# Interface mutations in a minibinder directed at inorganic pyrophosphatase

Target, inorganic pyrophosphatase from Buchnera aphidicola subsp. Schizaphis graminum: MNLNLIKAGNNIPSDIYVIIEISSNSSPIKYEVDKQSGVLFVDRFIPTPMFYPCNYGYINETLSLDGDPLDVLVPSPYPIQSNVVINCKPVGILKMHDESGNDAKIIAVPNDKVSKEYENINDISDISELLKKQISHFFQYYKTLEKEKWVEIIGWGDHHEAKLEIKNSYDRAKKNTSLK

Starting minibinder, 94 residues: GREDMEALARLIDRVARELAREFGDTSERMIAVFRRRLRFMQDEYDVELMLEYVRMWAERKGFSPGQIARKIAVARRLLREVLRLKRRILRRQQ

This is the structural model for those sequences.
């Protein structure tokens, strides 16, 4: 399997491909796909006994200001295994800062090609309040037992903000190669 | 070309160090954080993201609202200096 060949989506920013790294309800092991090999690596064991509340992955062909691809959270009816791609539509964004700067997590749901169960989920207001609280709680505290790591939650943004960040991260990846 | 990239790298390093001083954390770790962000910053959207981060950092350091406002003004000028050089280099490559 060659994950570095996966496009950002069929129609950026509304139709995206999310490469899943960490399955929902997983133990707190920070898995990361090595972008060169496509192999899943253990980045570290997170010492906080908290489960991931949502599937977690990234959009290939994007570049955040921290130099990594843009991160995405995908709610689903069942845990999605690592190293798979799911076609999604963005519906919101969780904005936060951490010890390394700005951090953002897109929240996206499976699109109609994958499941019609989400056809009426189009904005962050359509996501359950409990799920949003669980996601915010997880990211606020999951690093609290690690030396010099922290997170400050800024808040939730809507699908317009999410799409803007996706588009900017996609463009940033393109422009980064043009400075070479 | 090569001279342009070297000039950009020098400017980014200078601005990263000035931001670190302005916001009260001159550790090499913090300078590296700023340097990396400046490397990838491409437009005014990214400038505003950077300013959100440094504002939060200034609040955590306990600076007053007035001090923060002045520091943000300084930071904005520095970030735009980097952005202007990047835009100039990109225009020469077209």
């Amino acid at each position: 399997m060659n994950l570095n060949l996966i496009k950002a989506g069929n129609n950026i920013p509304s139709d995206i491909y999310v490469i899943i790294e960490i399955s929902s309800n997983s133990s707190p092991i920070k898995y990361e796909v090595d972008k060169q090999s496509g192999v899943l690596f253990v980045d570290r064991f997170i010492p906080t006994p908290m489960f991931y509340p949502c599937n977690y992955g990234y959009i290939n062909e994007t570049l955040s200001l921290d130099g990594d691809p843009l991160d995405v959270l995908v709610p689903s009816p069942y845990p999605i295994q690592s190293n798979v791609v799911i076609n999604c539509k963005p519906v919101g964004i969780l904005k936060m800062h951490d010890e390394s700067g700005n951090d953002a997590k897109i929240i996206a749901v499976p699109n109609d090609k994958v499941s019609k169960e989400y056809e009426n989920i189009n904005d962050i207001s359509d996501i359950s309040e409990l799920l949003k609280k669980q996601i915010s709680h997880f990211f606020q505290y999951y690093k609290t037992l690690e030396k010099e790591k922290w997170v400050e939650i800024i808040g939730w943004g809507d699908h317009h903000e999410a799409k803007l960040e996706i588009k900017n991260s996609y463009d940033r990846a393109k422009k980064n190669t043009s400075l070479k | 070309g090569r001279e342009d990239m070297e000039a950009l790298a020098r400017l980014i390093d200078r601005v990263a160090r000035e931001l670190a001083r302005e916001f009260g954390d001159t550790s090499e770790r913090m300078i590296a954080v700023f340097r990396r962000r400046l490397r990838f910053m491409q437009d005014e959207y990214d400038v505003e993201l950077m300013l959100e981060y440094v504002r939060m950092w200034a609040e955590r350091k306990g600076f007053s609202p007035g001090q923060i406002a002045r520091k943000i003004a300084v930071a904005r000028r520095l970030l735009r200096e980097v952005l202007r050089l990047k835009r100039r280099i990109l225009r020469r490559q077209q």

The site on the target comprises the Leu63 to Gly67 loop, the His97 to Asn102 segment, Trp150 and Glu152, and the helix and tail running from Leu164 to Lys180. The binder faces it mainly with helices 2 and 3 and the loop between them.

All complexes described here are computer models, and the binding outcomes are predicted from them rather than measured. Each round mutates the template, meaning the best binder so far, and is compared with it.

## 1. Phe40 to His

The mutation under evaluation is Phe40 to His, and the resulting binder is predicted to bind about as tightly as the template. In helix 2, Phe40 lies against target Leu63, Leu65, Gly67 and Asn176. Histidine keeps the loop contacts and hydrogen-bonds to target Asn176 through its backbone, suggesting that a more polar ring can cover the same patch. The template is unchanged.

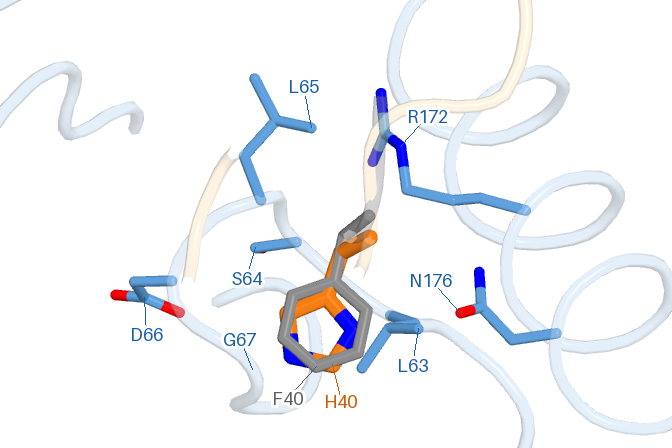
Binder Phe40 (gray) to His (orange), with target residues in blue, including Leu63, Leu65, Gly67 and Asn176. Only one of the repeated predictions is pictured each time, with dashes for its possible hydrogen bonds; the text counts only contacts that most of the models share.

## 2. Asp46 to Leu

Asp46 to Leu in the binder is expected to lower affinity greatly. Asp46, in helix 3, rests on target Leu65 and forms a salt bridge with target Arg172. Leucine is similar in size but uncharged, so loss of that pairing is a likely cause, although the mutant cannot be placed reliably enough to read its contacts. Asp46 is retained.

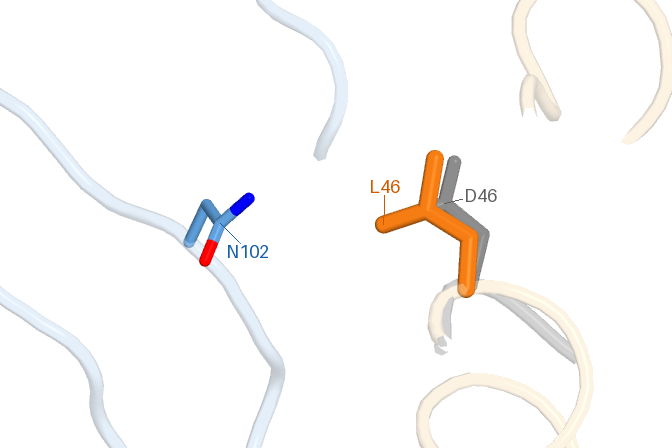
Binder Asp46 to Leu near target Asn102, with the earlier binder superposed on the new pose.

## 3. Tyr53 to Asp

Tyr53 to Asp, within the binding face of helix 3, is predicted to favor binding. The tyrosine lies against target His97 and Gly101, whereas aspartate contacts Gly101 and Asn102 and hydrogen-bonds to the Asn102 backbone. Binder Arg37 also gains a bond to that backbone, while losing contact with target Asp66. A short hydrogen-bond acceptor appears to fit this stretch of main chain better than a bulky ring. The mutant becomes the template.

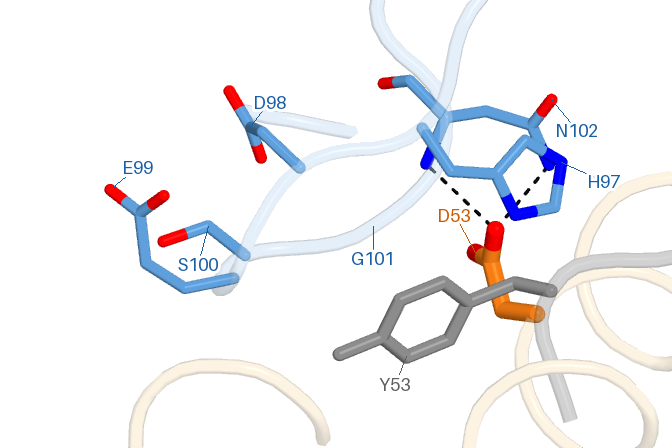
Binder Tyr53 to Asp beside the target segment from His97 to Asn102.

## 4. Phe40 to Trp

Phe40 to Trp probably leaves the modeled binding just as tight. Tryptophan keeps the contacts with target Leu63, Leu65, Gly67 and Asn176, and its backbone gains a hydrogen bond to Asn176. Elsewhere, binder Trp57 trades contact with target Ser100 and Trp150 for a bond to His97. The patch seems to accommodate a larger ring without rewarding it, and Phe40 stays.

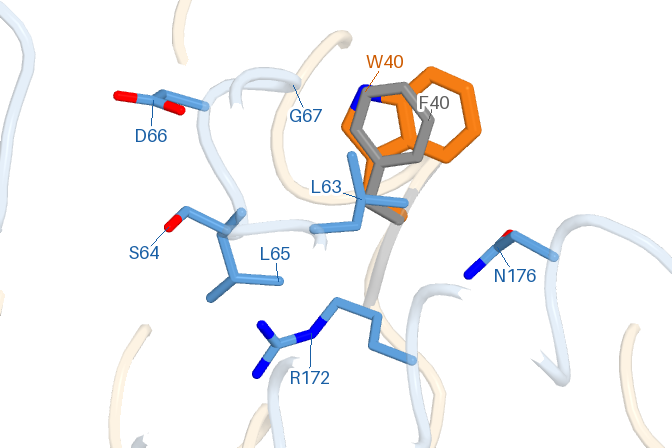
Binder Phe40 to Trp with target Leu63, Leu65, Gly67 and Asn176.

## 5. Val33 to Ile

Here Val33 to Ile is evaluated, and the computed binding is about as tight as the template's. Both branched side chains reach from helix 2 to target Ser100, and the extra carbon finds no new partner. Binder Gln42 loses its bonds to the target backbone and binder Asp43 pairs with target Lys175, with no evident net effect. The mutation is not carried forward.

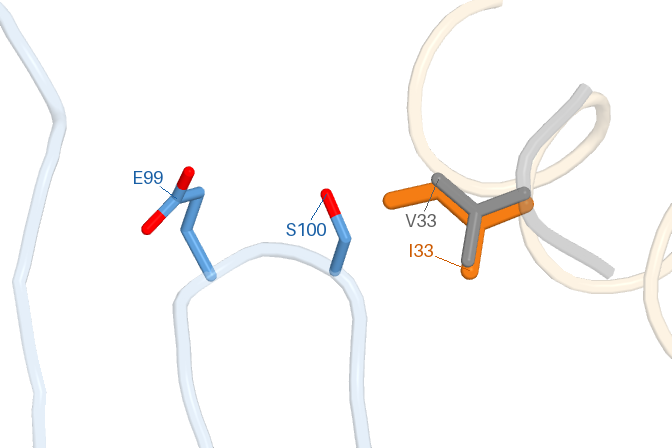
Binder Val33 to Ile beside target Glu99 and Ser100.

## 6. Arg37 to Leu, Arg60 to Phe and Ile89 to Phe

Together, Arg37 to Leu, Arg60 to Phe and Ile89 to Phe are expected to reduce affinity sharply. In the template, Arg37 of helix 2 bonds to the backbone of target Ser100 and Asn102. Arg60 of helix 3 lies on target Trp150 and pairs with Glu152, while Ile89 of helix 4 only grazes target Leu179.

The mutant has no dependable modeled position on the target. Hydrophobic side chains cannot replace the arginines' polar bonds, which plausibly explains the drop, but no single mutation can be blamed. The template stands.

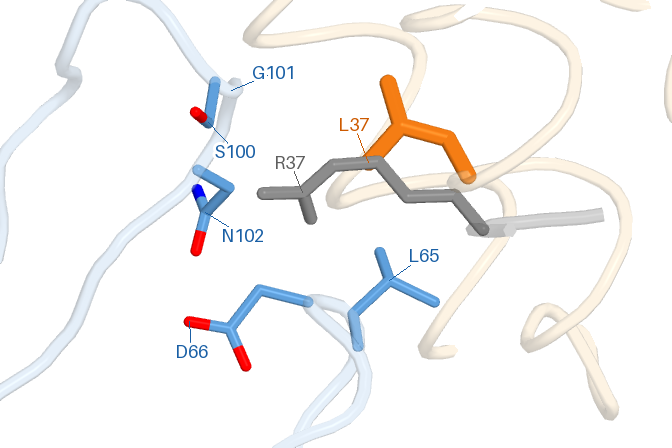
Binder Arg37 to Leu with target Leu65, Asp66, Ser100, Gly101 and Asn102.

## 7. Arg36 to Val, Phe40 to Tyr and Gln42 to Glu

Arg36 to Val, Phe40 to Tyr and Gln42 to Glu, in helix 2 and the following loop, are predicted to disfavor binding. Val36 still touches target Asp66 but lacks arginine's bond to its backbone. Tyr40 preserves the ring's contacts. Glu42 keeps only the contact with target Lys175, losing glutamine's bonds to the backbone of Asn168 and Arg172, as befits a carboxylate with no hydrogen to donate.

Binder Arg37 also loses its bond to target Asn102. These losses may add up, but their shares cannot be separated. None of the mutations is kept.

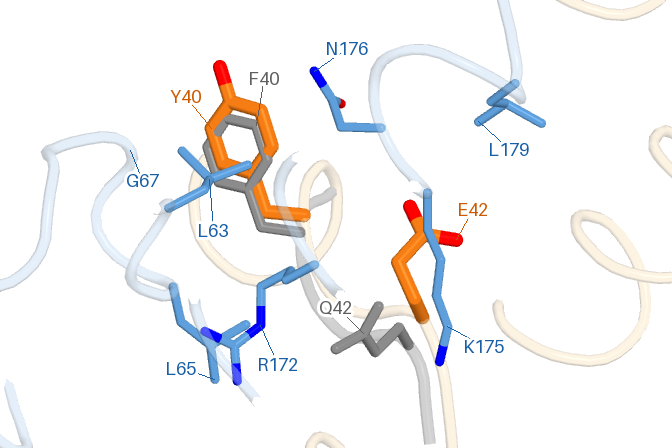
Binder Phe40 to Tyr and Gln42 to Glu with target Leu63, Leu65, Arg172, Lys175 and Asn176.

## 8. Leu49 to Glu

By prediction, Leu49 to Glu probably leaves the binder holding the target less tightly. Leu49, in helix 3, makes a hydrophobic contact with target Leu65. Glutamate still touches that residue and adds a hydrogen bond to target Asn102 and a salt bridge with Arg172, but it sits near the like charge of target Glu165. Binder Gln42 also loses its bonds to the target helix. Repulsion and the cost of stripping water from a charge may outweigh the new bonds. Leu49 remains.

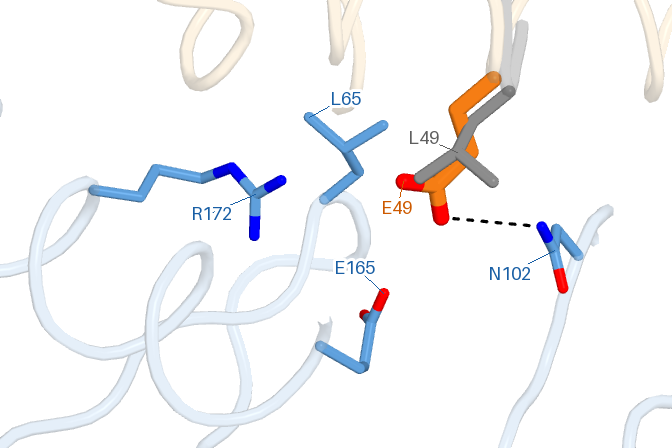
Binder Leu49 to Glu among target Leu65, Asn102, Glu165 and Arg172.

## 9. Gln42 to Ala

This round evaluates Gln42 to Ala, and the resulting binder is predicted to bind far more tightly than the template. Alanine gives up the hydrogen bonds to the backbone of target Asn168 and Arg172 but still rests against Arg172 and Lys175. Nearby, the backbone of binder Phe40 bonds to target Asn176, and binder Asp43 pairs with target Lys175.

Both interactions also appear in variants that bring no gain, so they do not explain the size of this one. One possibility is that a small side chain lets the binder loop settle against the target helix with less strain. The mutant becomes the template.

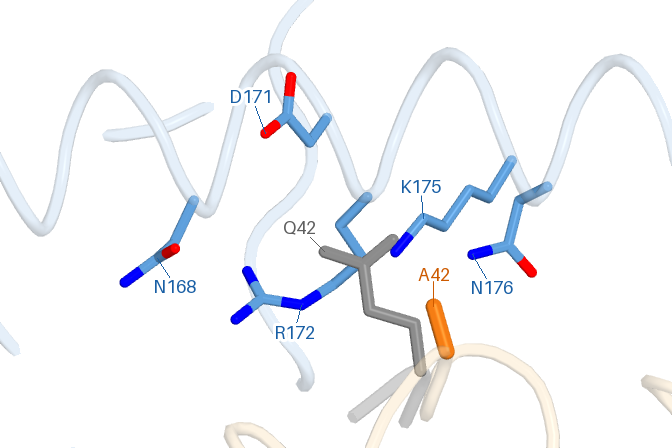
Binder Gln42 to Ala with target Asn168, Arg172, Lys175 and Asn176.

## 10. Phe40 to Asn

Phe40 to Asn in the binder is expected to leave affinity essentially intact. Asparagine keeps contact with target Leu63 and Leu65 and the backbone-mediated bond to Asn176, but no longer reaches Asp66 or Gly67. Its new hydrogen bond to the backbone of target Leu65 may offset the smaller surface covered. The template keeps Phe40.

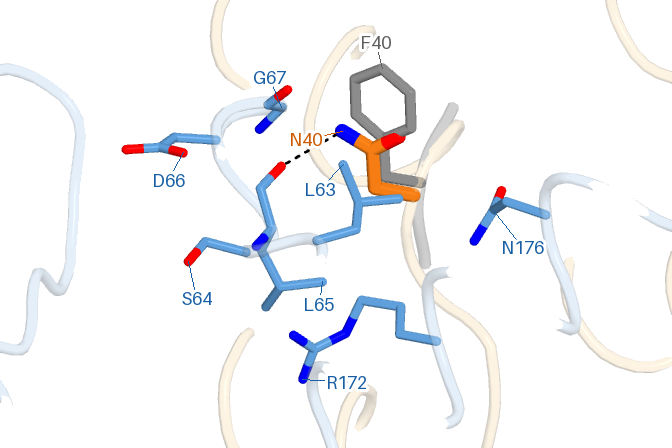
Binder Phe40 to Asn beside target Asn176 and the Leu63 to Gly67 loop.

## 11. Arg29 to His

Arg29 to His, in helix 2, has a neutral influence on predicted binding. Either side chain hydrogen-bonds to the backbone of target Glu99. A donor group therefore seems sufficient for this contact, without arginine's length or full positive charge. Arg29 is retained.

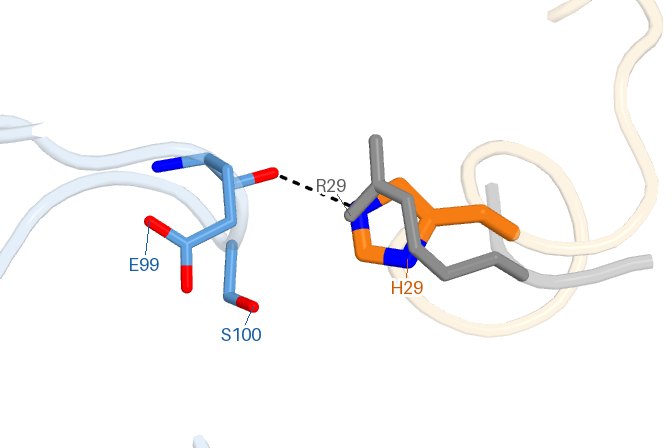
Binder Arg29 to His next to target Glu99 and Ser100.

## 12. Val33 to Ile, Arg36 to Lys and Arg39 to Gln

Val33 to Ile, Arg36 to Lys and Arg39 to Gln, all in helix 2, probably leave the modeled complex just as tight. Ile33 meets target Ser100 as valine does, and Lys36 stays against target Asp66 but loses the bond to its backbone. Position 39 only brushes target Asn176 with either residue. The hydrogen bond from Arg36 thus appears dispensable in this setting. The template is unchanged.

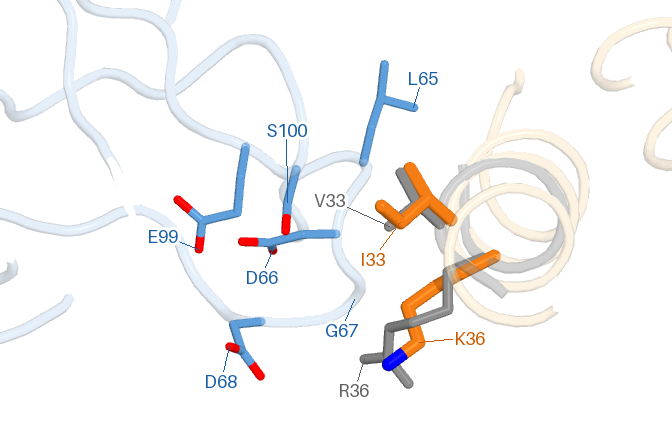
Binder Arg36 to Lys and Val33 to Ile with target Asp66, Asp68, Glu99 and Ser100.

## 13. Val33 to Ile, Arg36 to Lys and Glu52 to Asp

The combination evaluated is Val33 to Ile, Arg36 to Lys and Glu52 to Asp, and its predicted binding roughly matches the template's. Ile33 and Lys36 again touch target Ser100 and Asp66, respectively. In helix 3, Glu52 has no persistent partner, and aspartate only skims target His97 and Asn102. Charges and the main packing are conserved, which may be why little changes. The set is not adopted.

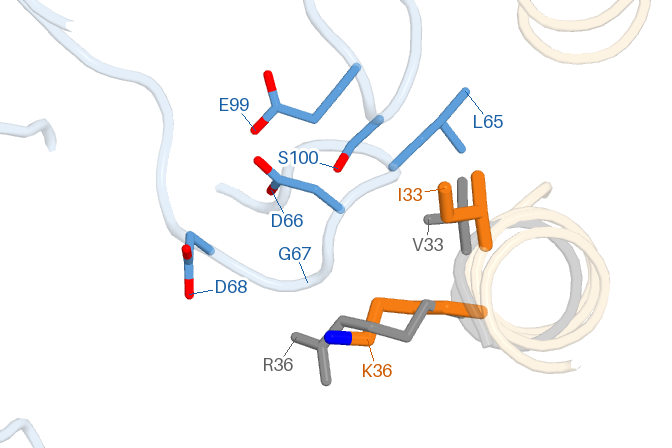
Binder Arg36 to Lys and Val33 to Ile beside target Leu65 through Asp68, Glu99 and Ser100.

## 14. Asp43 to Ser, Lys61 to Gly and Arg88 to Glu

Asp43 to Ser, Lys61 to Gly and Arg88 to Glu are jointly expected to raise affinity. In the binder loop, serine gives up the salt bridge with target Lys175 and makes only marginal contact with it and Asn168. The backbone of neighboring Ala42 now bonds to target Lys175, and binder Tyr45 regains contact with target Leu164.

Positions 61 (helix 3) and 88 (helix 4) have no lasting target contact before or after. A better-seated loop is a reasonable inference, but indirect effects of those two mutations cannot be excluded. All three enter the template.

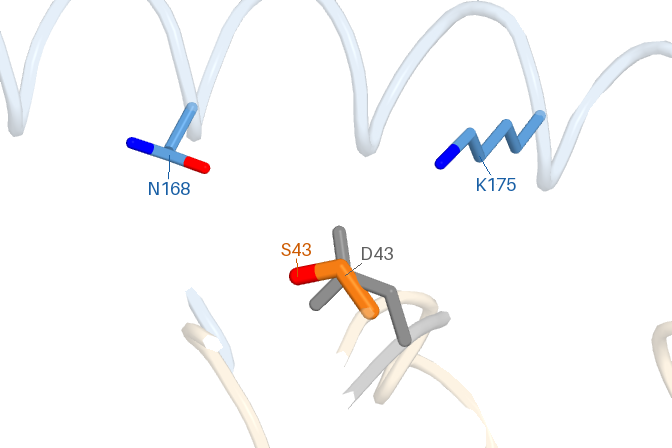
Binder Asp43 to Ser with target Asn168 and Lys175.

## 15. Arg39 to His, Phe40 to Ile and Asp46 to Gln

Arg39 to His, Phe40 to Ile and Asp46 to Gln within the binding region are predicted to disfavor binding strongly. Arg39 is peripheral in the template, but Phe40 covers the target loop around Leu65 and Asp46 pairs with target Arg172. The mutant's placement is too uncertain to assign contacts. The parallel with round 2 points to the lost charge at position 46, though the other mutations may contribute. The template stands.

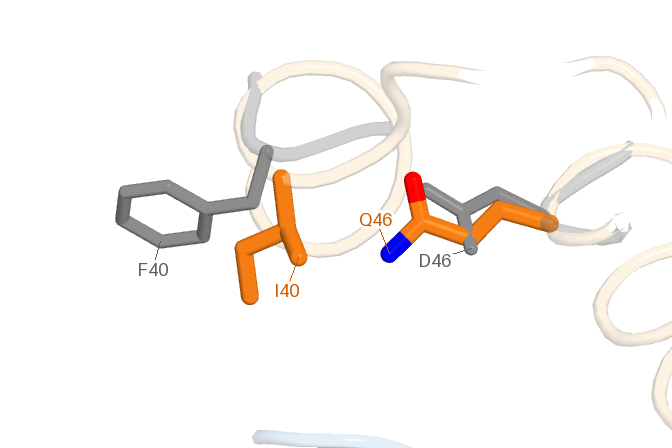
Binder Phe40 to Ile and Asp46 to Gln, with the earlier binder superposed on the new pose.

## 16. Phe40 to Asn

On the current template, Phe40 to Asn probably loosens the modeled binding. As in round 10, where it is neutral, asparagine exchanges contact with target Asp66 and Gly67 for a bond to the Leu65 backbone, and binder Arg36 loses its bond to target Asp66. This time binder Gln93 also loses its packing against target Lys180. The contacts do not clearly explain the different outcome, but tolerance of a mutation seems to depend on the surrounding sequence. Phe40 stays.

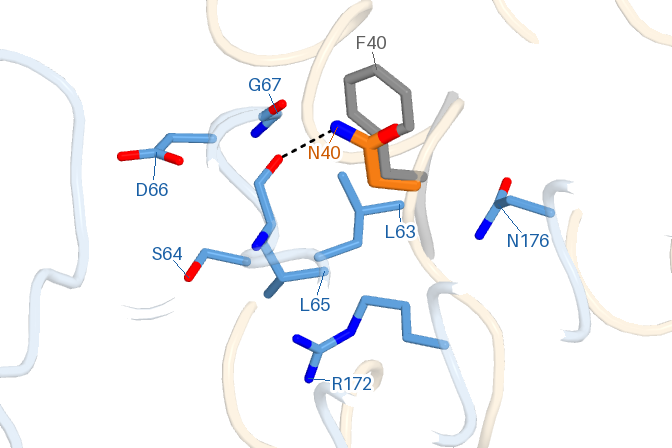
Binder Phe40 to Asn with target Leu63 through Gly67, Arg172 and Asn176.

## 17. Val33 to Ile

Val33 to Ile is evaluated on the current template, and the result is computed to bind about equally well. Isoleucine replaces valine against target Ser100, and no other contact shifts. The two seem interchangeable here, and Val33 is kept.

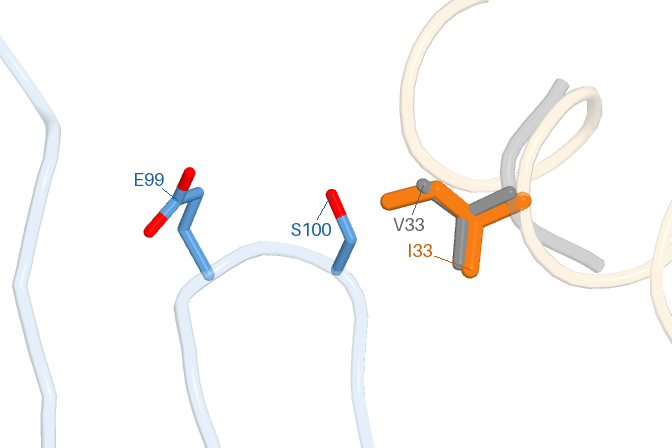
Binder Val33 to Ile with target Glu99 and Ser100.

## 18. Glu52 to Asp

Glu52 to Asp in the binder is expected to leave affinity much as it is. Glutamate lightly touches target His97 and Asn102, and the shorter aspartate grazes only His97. Neither acid appears to contribute much from this marginal position. The template is unchanged.

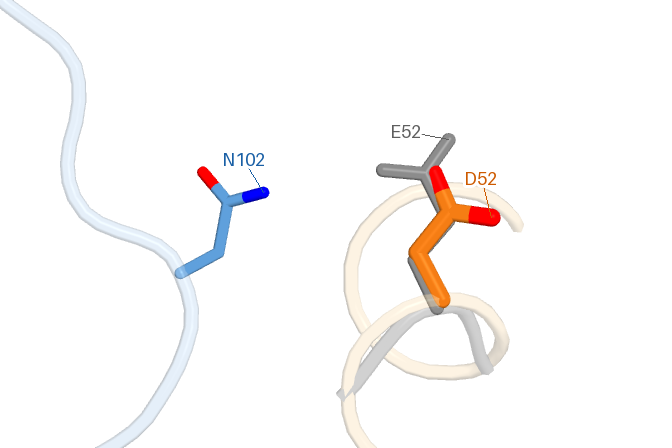
Binder Glu52 to Asp near target Asn102.

## The resulting design and the target's preferences

The best design overall is the template from round 14: GREDMEALARLIDRVARELAREFGDTSERMIAVFRRRLRFMASEYDVELMLEDVRMWAERGGFSPGQIARKIAVARRLLREVLRLKREILRRQQ

It carries Gln42 to Ala, Asp43 to Ser, Tyr53 to Asp, Lys61 to Gly and Arg88 to Glu. Its interface is modeled with confidence, and it is predicted to bind far better than the starting design.

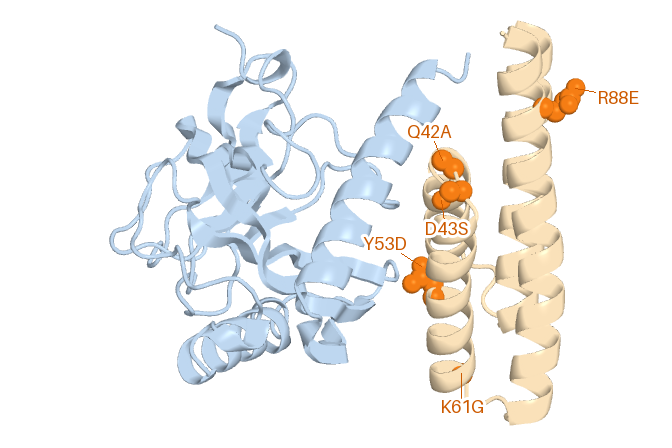
The whole final complex, with the target in pale blue, the binder in pale orange and side chains that differ from the start as orange spheres.

The predictions favor a binder that surrounds target Leu65 with Arg37, Phe40, Asp46 and Leu49. The clearest requirement is the acid at position 46, facing target Arg172. Leucine is preferred to glutamate at 49. At 40, phenylalanine, histidine and tryptophan fare alike, whereas asparagine is tolerated in only one of two backgrounds.

Around this center, the models favor short side chains: alanine at 42 against the target helix, and aspartate at 53 to bond with the backbone of target Asn102. Serine at 43 is supported only together with Gly61 and Glu88. Arg37 and Arg60 appear worth keeping for their bonds to the target backbone and Glu152, respectively, although neither is tested alone. Positions 29, 33, 36, 39 and 52 accept modest substitutions without gain.

The predictions argue against removing the charge at 46, making both Arg37 and Arg60 hydrophobic, or placing an acid at 49 near target Glu165, even when it adds polar bonds.